Student: The target is a DUF2190 domain-containing protein, with this sequence: MSVSYEGIGQWAATFACGGVREGQVVKVSANGTVSGCEEGDRFCGMALAVSRDGTACTVALGGMVTAAYSGGTEPAAGWINLAADGNGGVAVVSAGGRSCLAVDVDSAARTVTFVL

The starting nanobody, numbered sequentially along its chain, is: QVQLVESGGGSVQAGGSLRLSCAASGNTSGIGNMGWFRQAPGKEREGVAALGILLGIEYYADSVKGRFTVSLDNAKNTVYLQMNSLKPEDTALYYCAASVNRRTRGVGDISLYNYWGQGTQVTVSA

In silico complex, binder last:
């Protein structure tokens, strides 16, 4: 029996955006606007859906999300610090980023599920 | 302006190793990513490895994963590519590249790179 984290308890809002793809962590870059993150950025959430013309996106701002991870430190379940990896996913950092509760790590898929 | 100079290319038999260097000079403080690309005769230039400078995050093409390692010496502004277990299909002109932003999109997005070296030849004989 697997556990599903999708859709339960998420807070989402629509933002203007450019260059954002579904499943990427994003940051607020101007009033009402999100953009993709650079390496090391503190992300505000994750893009759940992007309009067909790429100019608007639905962003999860709270709740659980699953992101790809990269970098040399494997995420562990529990409280960890995450920053954007610059490639749409997250990386474990020792300083900076944001404190997130990681609830599931899939090392084969290289994904981490965490609370925003 | 940023200048990139590759070195360390050469000829080696299959199974051998080479270490490429890419020295960066000029106004290097704005560089967010460095990467290695290669181009074999008659083929498109392809990404090999990339390194995010801020966090040291490494990216590799599937064809080289486990055999090649990218690394940075900040004191020398030099990025290295250690190439082990070389195969004849690794034969190519290897280019160093640098980007002024910290977005990589993994390995192989050539459009992200602003500065390029002239390349160093790697030849692997059977």
């Amino acid at each position: 029996m697997s556990v599903s984290y999708e859709g339960i308890g998420q807070w989402a809002a629509t933002f203007a955006c450019g260059g954002v793809r579904e499943g990427q962590v994003v940051k607020v870059s101007a009033n009402g606007t999100v953009s993709g993150c650079e390496e090391g950025d503190r992300f505000c959430g994750m893009a759940l859906a992007v309009s067909r013309d790429g100019t608007a996106c639905t962003v999860a701002l709270g709740g659980m999300v699953t992101a790809a991870y990269s970098g040399g430190t494997e995420p562990a379940a529990g409280w960890i610090n995450l920053a954007a990896d610059g490639n749409g996913g997250v990386a474990v950092v020792s300083a900076g980023g944001r404190s997130c509760l990681a609830v599931d790590v899939d090392s084969a898929a290289r994904t981490v599920t965490f609370v925003l | 302006q940023v200048q990139l100079v590759e070195s360390g290319g050469g000829s080696v038999q299959a199974g051998g190793s080479l270490r490429l260097s890419c020295a960066a000079s000029g106004n290097t403080s704005g560089i967010g990513n460095m990467g290695w690309f290669r181009q074999a005769p008659g083929k498109e230039r392809e990404g090999v490895a990339a390194l995010g400078i801020l966090l040291g995050i490494e990216y590799y093409a599937d064809s080289v994963k486990g055999r090649f390692t990218v690394s940075l010496d900040n004191a020398k502004n030099t990025v290295y590519l250690q190439m082990n277990s070389l195969k004849p299909e690794d034969t190519a002109l290897y280019y160093c590249a640098a980007s002024v932003n910290r977005r990589t999109r993994g390995v192989g997005d050539i459009s992200l790179y602003n500065y390029w070296g002239q390349g160093t030849q790697v030849t692997v004989s059977a």

Tutor: Every structure and effect we discuss is predicted, and none comes from a binding measurement.

Student: If we swap in Y59P and R103N, does the binder hold onto the target any differently?

Tutor: Yes, its predicted hold is far weaker, with no reliable pose. In the starting design, our template, Y59 in CDR2 hydrogen-bonds to the target's D85 backbone and lies against N87, while R103 in CDR3 rests on the target's G36 and E38. Both replacements shorten the reach, and proline also constrains the backbone, so either could be responsible.

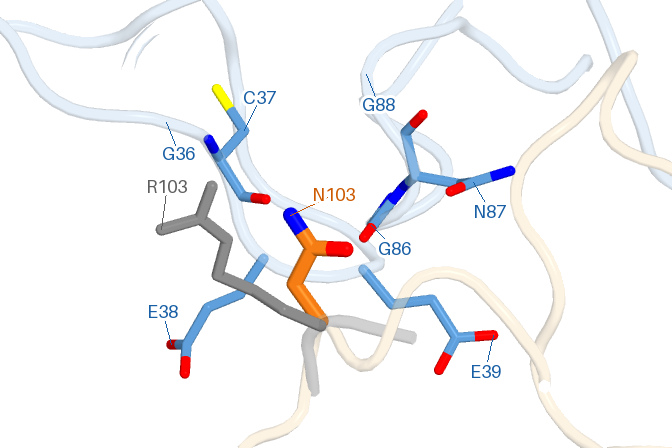
R103N overlaid on the template's pose near target G36, E38 and G86, with the old side chain gray, the new one orange and target residues blue. In every panel, a dashed line is a polar contact in that particular model; the text goes by what most predictions agree on, which may be fewer bonds.

Student: Any binding penalty from G52Y, I57R and R105H?

Tutor: Yes, a large predicted penalty, and no dependable pose. In CDR2, G52 grazes the target's E39, and I57 touches E39, G71 and D85. Tyrosine and arginine may crowd that space. In CDR3, R105H should ease repulsion from the target's R21, but any benefit is hidden. The template stays.

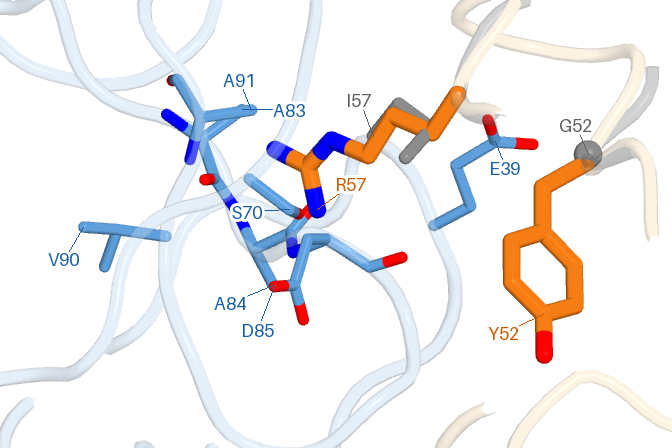
I57R and G52Y overlaid on the template's pose near target E39, S70 and D85.

Student: Suppose I53V and L55T were present. Would this become a poorer binder?

Tutor: Yes, it is predicted to be poorer, so we keep the template. These CDR2 positions both offer backbone hydrogen bonds to the target's E39, and L55 also leans on E39, G40 and V93. In the mutant the pose shifts and V53 makes no lasting contact. T55 bonds to the target's E39 and G72 backbone and touches A91. The binder's L54 lets go of E39, while Y59 trades D85 for E39. The new bonds apparently don't repay the loss of the original arrangement.

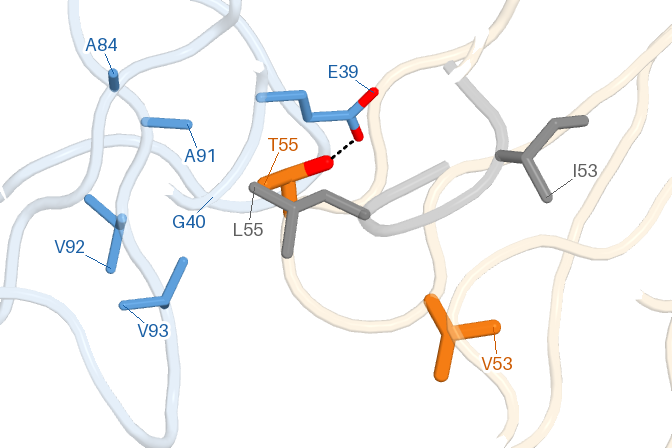
L55T and I53V near target E39, G40, A91 and V93.

Student: Does the hold change with L55T, I57L and T104R?

Tutor: Yes, it drops sharply in the prediction, and no pose is trustworthy. The template's T104, in CDR3, pairs backbone to backbone with the target's G86, where arginine may be too bulky. But this mutant also shrinks L55 and reshapes I57, both beside the target's E39, so the cause is unresolved. The template stands.

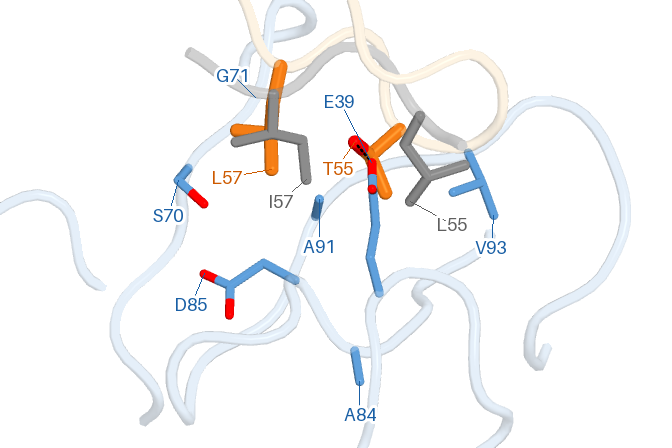
L55T and I57L near target E39, D85 and V93.

Student: Is there a penalty for Y59N, R102Y and R103E?

Tutor: Yes, a heavy one is predicted, with the pose uncertain. The template's R102, in CDR3, forms salt bridges with the target's E38 and D41 and bonds to the E39 backbone. Losing both arginines and putting glutamate beside E38 plausibly suits this acidic patch badly. Shortening the binder's Y59 may contribute too. We keep none of them.

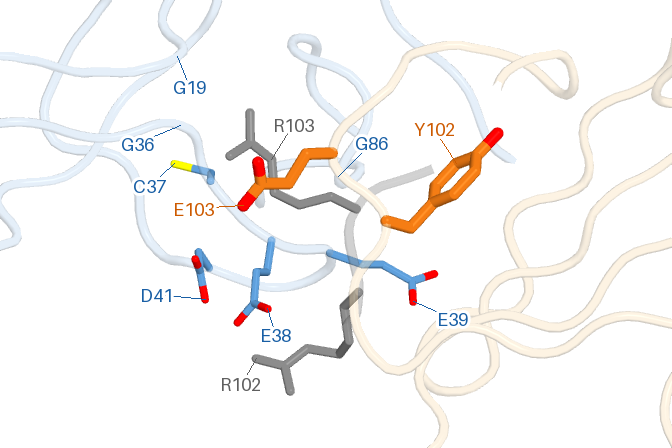
R102Y and R103E overlaid on the template's pose near target E38, E39 and D41.

Student: Would L55Q, N101H and R102K make it a poorer binder?

Tutor: Yes, much poorer by prediction, with no convincing placement. Lysine keeps R102's charge but lacks its branched hydrogen-bonding head, and glutamine puts a polar group where L55 meets the target's V93. N101, in CDR3, only brushes the target's E38. The effects can't be separated, and the template stays.

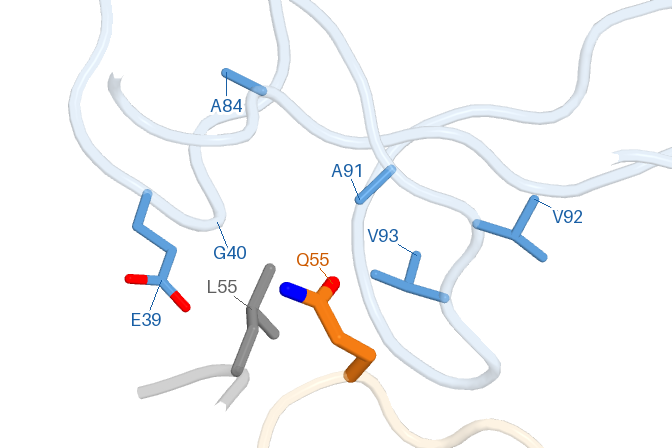
L55Q near target E39, G40 and V93.

Student: If we swap in L54F, L55F and Y59M, is the hold different?

Tutor: Yes, the modelled hold is far weaker and the pose unsettled. The template's L54 and L55 cradle the target's E39 while their backbones bond to it. Rigid rings may fit that turn poorly despite being hydrophobic, and methionine lacks Y59's hydroxyl. The template is unchanged.

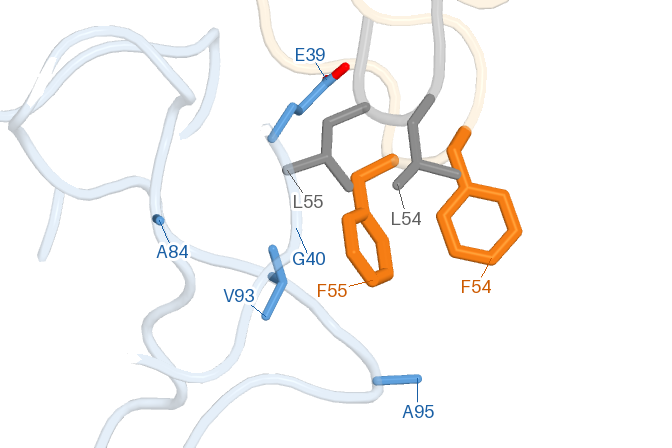
L55F and L54F near target E39, G40 and V93.

Student: Any binding penalty from G52L and Y59L?

Tutor: None; the prediction is a bonus, and this mutant becomes the template. L52 presses against the target's E39, which glycine hardly reached. L59 gives up the bond to the target's D85 but still touches N87. The binder's G56 backbone now bonds to E39, and R103 bonds to the target's Q24 and G19 backbone. Meanwhile I57 leaves G71, and R102 loses some hydrogen bonding to E38 and E39. Filling the space beside E39 may seat both loops better, though neither replacement is isolated.

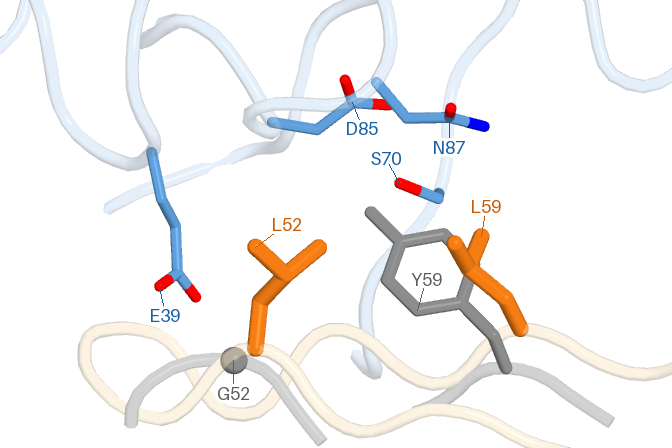
Y59L and G52L near target E39, D85 and N87.

Student: Suppose I57V and L59F were present. Would binding be poorer?

Tutor: Yes, predicted binding is poorer, despite some added contacts. V57 keeps I57's contacts with the target's E39, S70 and D85, adding G71 and a backbone bond to E39. F59 reaches the target's S70 as well as N87, and R102 regains a bond to the E39 backbone. However, R103 loses its bonds to the target's G19 and Q24, which may outweigh those gains. We keep the template.

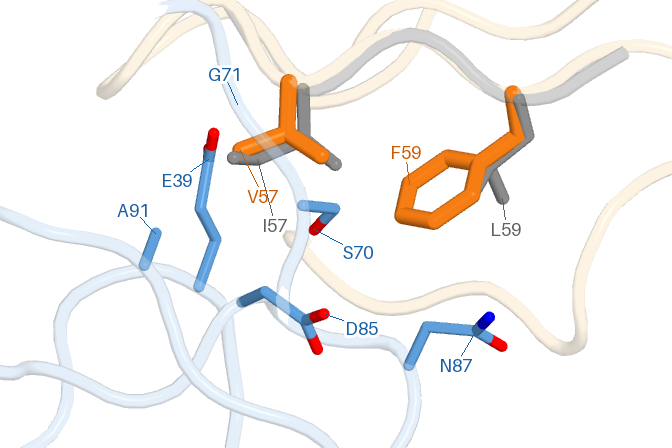
I57V and L59F near target E39, S70, D85 and N87.

Student: Does it hold differently with L52I, L54V and L59I?

Tutor: Yes, it is expected to lose much of its hold, and no clear pose emerges. The template's L52 and L54 meet the target's E39, and L59 meets N87. Each replacement stays hydrophobic but branches closer to the backbone, suggesting that shape matters at one or more of these sites. The leucines stay.

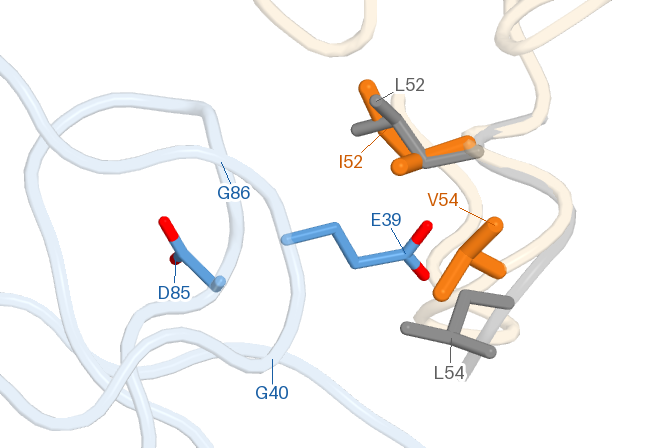
L54V and L52I overlaid on the template's pose near target E39, D85 and G86.

Student: Is there a penalty for R103H and G106L?

Tutor: Yes, a large computed penalty, without a reliable pose. The template's R103 stretches along the target's G36, C37 and E38 and bonds to G19 and Q24, a span histidine probably can't cover. G106, in CDR3, bonds through its backbone to the target's N87, and leucine could disturb that approach. Neither is carried forward.

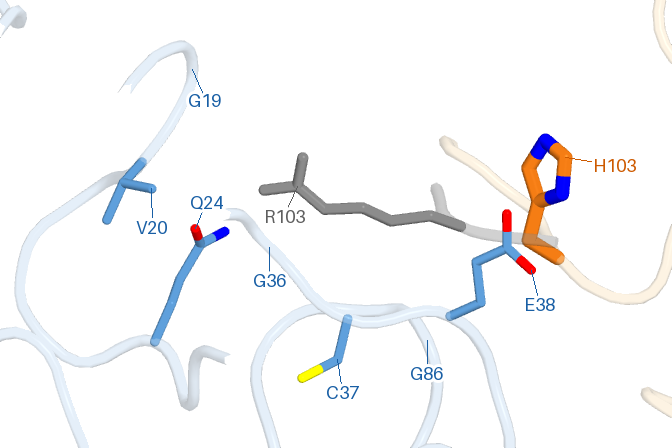
R103H near target G19, Q24, C37 and E38.

Student: Would I53K, T104V and R105D make it a poorer binder?

Tutor: No, a better one is predicted, and it becomes the template. R105 only skimmed the target's R21 and N87, whereas D105 forms a salt bridge with R21. V104 retains threonine's backbone bond to the target's G86 and its contact with N87. K53 loses I53's backbone bond to the target's E39 and scarcely touches it. The new charge pair is the most evident explanation, but the replacements arrive together.

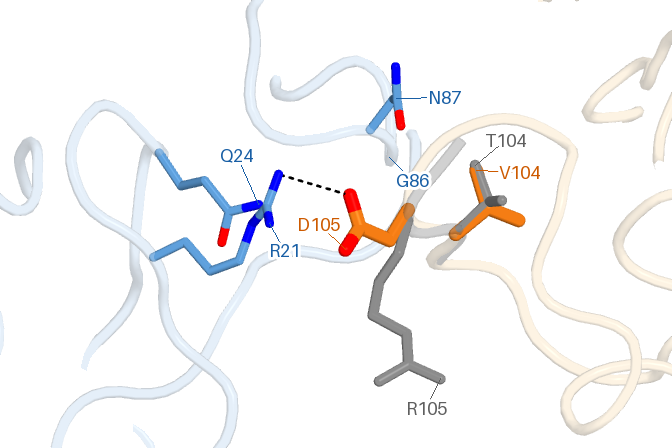
T104V and R105D near target R21, G86 and N87.

Student: If we swap in I57P and L59Y, does the hold change?

Tutor: Yes, the predicted hold falls steeply, and the pose is in doubt. The template's I57 lies against the target's E39, S70 and D85, and proline may distort the loop there. Tyrosine at 59 is accommodated in the starting design, but might fit differently now that L52 is present. The template stays.

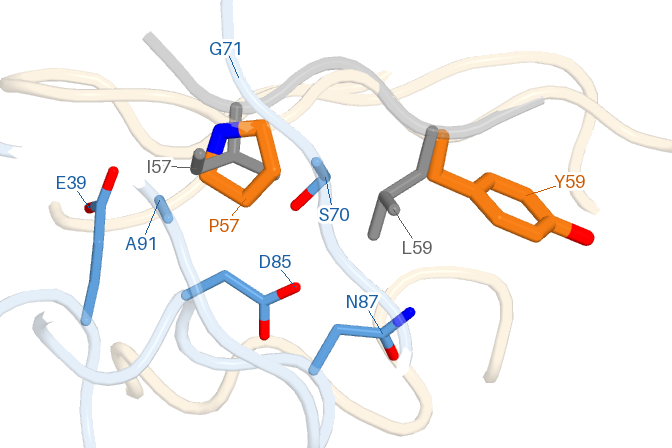
I57P and L59Y overlaid on the template's pose near target E39, S70, D85 and N87.

Student: Any binding penalty from L52Q, L55D and R102N?

Tutor: Yes, a severe one is predicted, with no credible pose. The template's L52 touches the target's E39 and G86, and L55 touches E39 and V93. Both turn polar, and aspartate may repel E39. R102, which lies along the target's E38 and pairs with the E39 backbone, loses its length and charge. We keep the template.

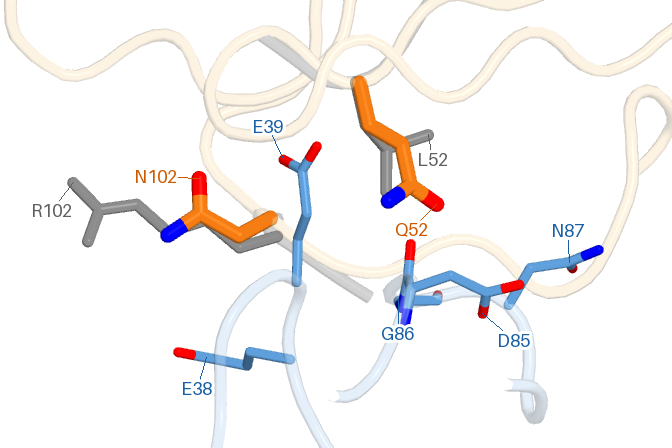
R102N and L52Q overlaid on the template's pose near target E38, E39 and G86.

Student: Suppose L54M and V104T were present. Would it bind more poorly?

Tutor: Yes, the prediction is poorer, so the template stands. Like L54, M54 touches the target's E39 and bonds to it through the backbone. T104 likewise keeps V104's contacts with the target's G86 and N87. The contacts don't explain this drop.

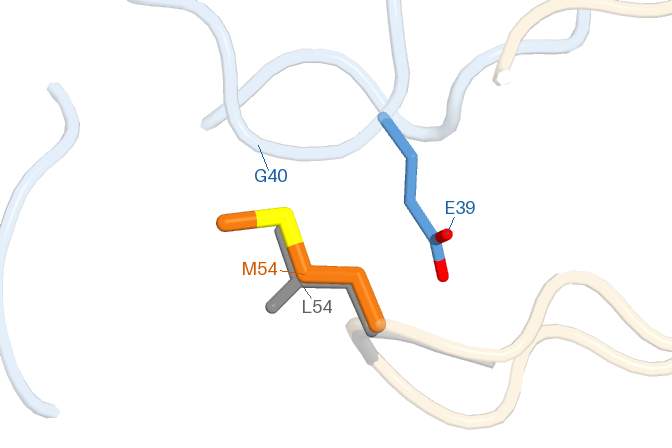
L54M near target E39 and G40.

Student: Is the hold any different with L52K, K53Y and I57N?

Tutor: Yes, it is predicted to be far weaker, with no settled pose. The template's K53 makes little contact, but L52 and I57 flank the target's E39 with hydrocarbon. Lysine and asparagine may spoil that fit, even though lysine's charge complements glutamate. The template stays.

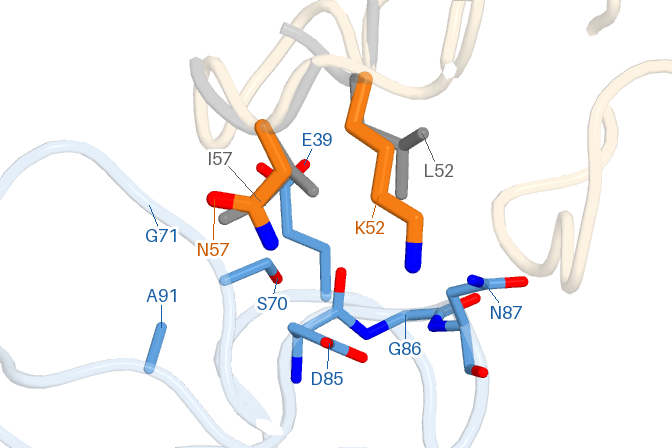
I57N and L52K overlaid on the template's pose near target E39, D85 and G86.

Student: Which design is best overall?

Tutor: The one carrying G52L, I53K, Y59L, T104V and R105D. It is predicted to be far better than the start, with a confidently modelled interface. Its sequence is: QVQLVESGGGSVQAGGSLRLSCAASGNTSGIGNMGWFRQAPGKEREGVAALLKLLGIELYADSVKGRFTVSLDNAKNTVYLQMNSLKPEDTALYYCAASVNRRVDGVGDISLYNYWGQGTQVTVSA

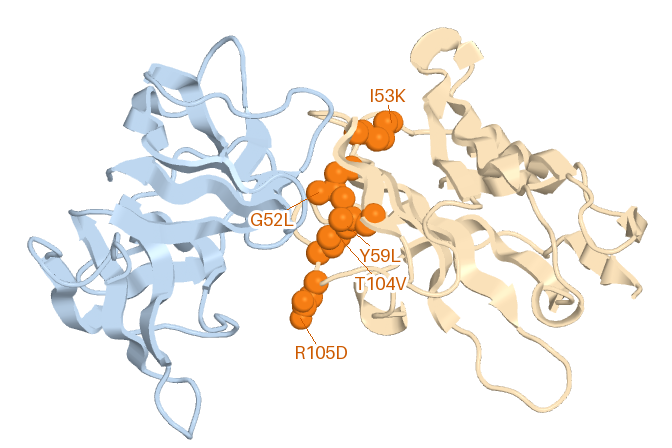
The final complex, with the target pale blue, the binder pale orange and side chains that differ from the start as orange spheres.

Student: What does this target want from a binder?

Tutor: The predictions favor a CDR2 that surrounds the target's E39 with aliphatic side chains, L52, L54, L55 and I57, while the backbone at 54, 55 and 56 supplies hydrogen bonds. The binder's L59 rests on the target's N87.

In CDR3, they favor long, positive arginines at 102 and 103 beside the target's E38, with R103 reaching G19 and Q24, and an acidic residue at 105 facing the target's R21. Compact V104 and G106 make backbone bonds to the target's G86 and N87.

They disfavor mutants that replace those arginines, put proline at 57 or 59, or give the residues around E39 rings or polar groups. Even similar hydrophobic replacements can cost predicted binding. Since every mutant combines replacements, these preferences are inferences, less certain for any single position than for the combination.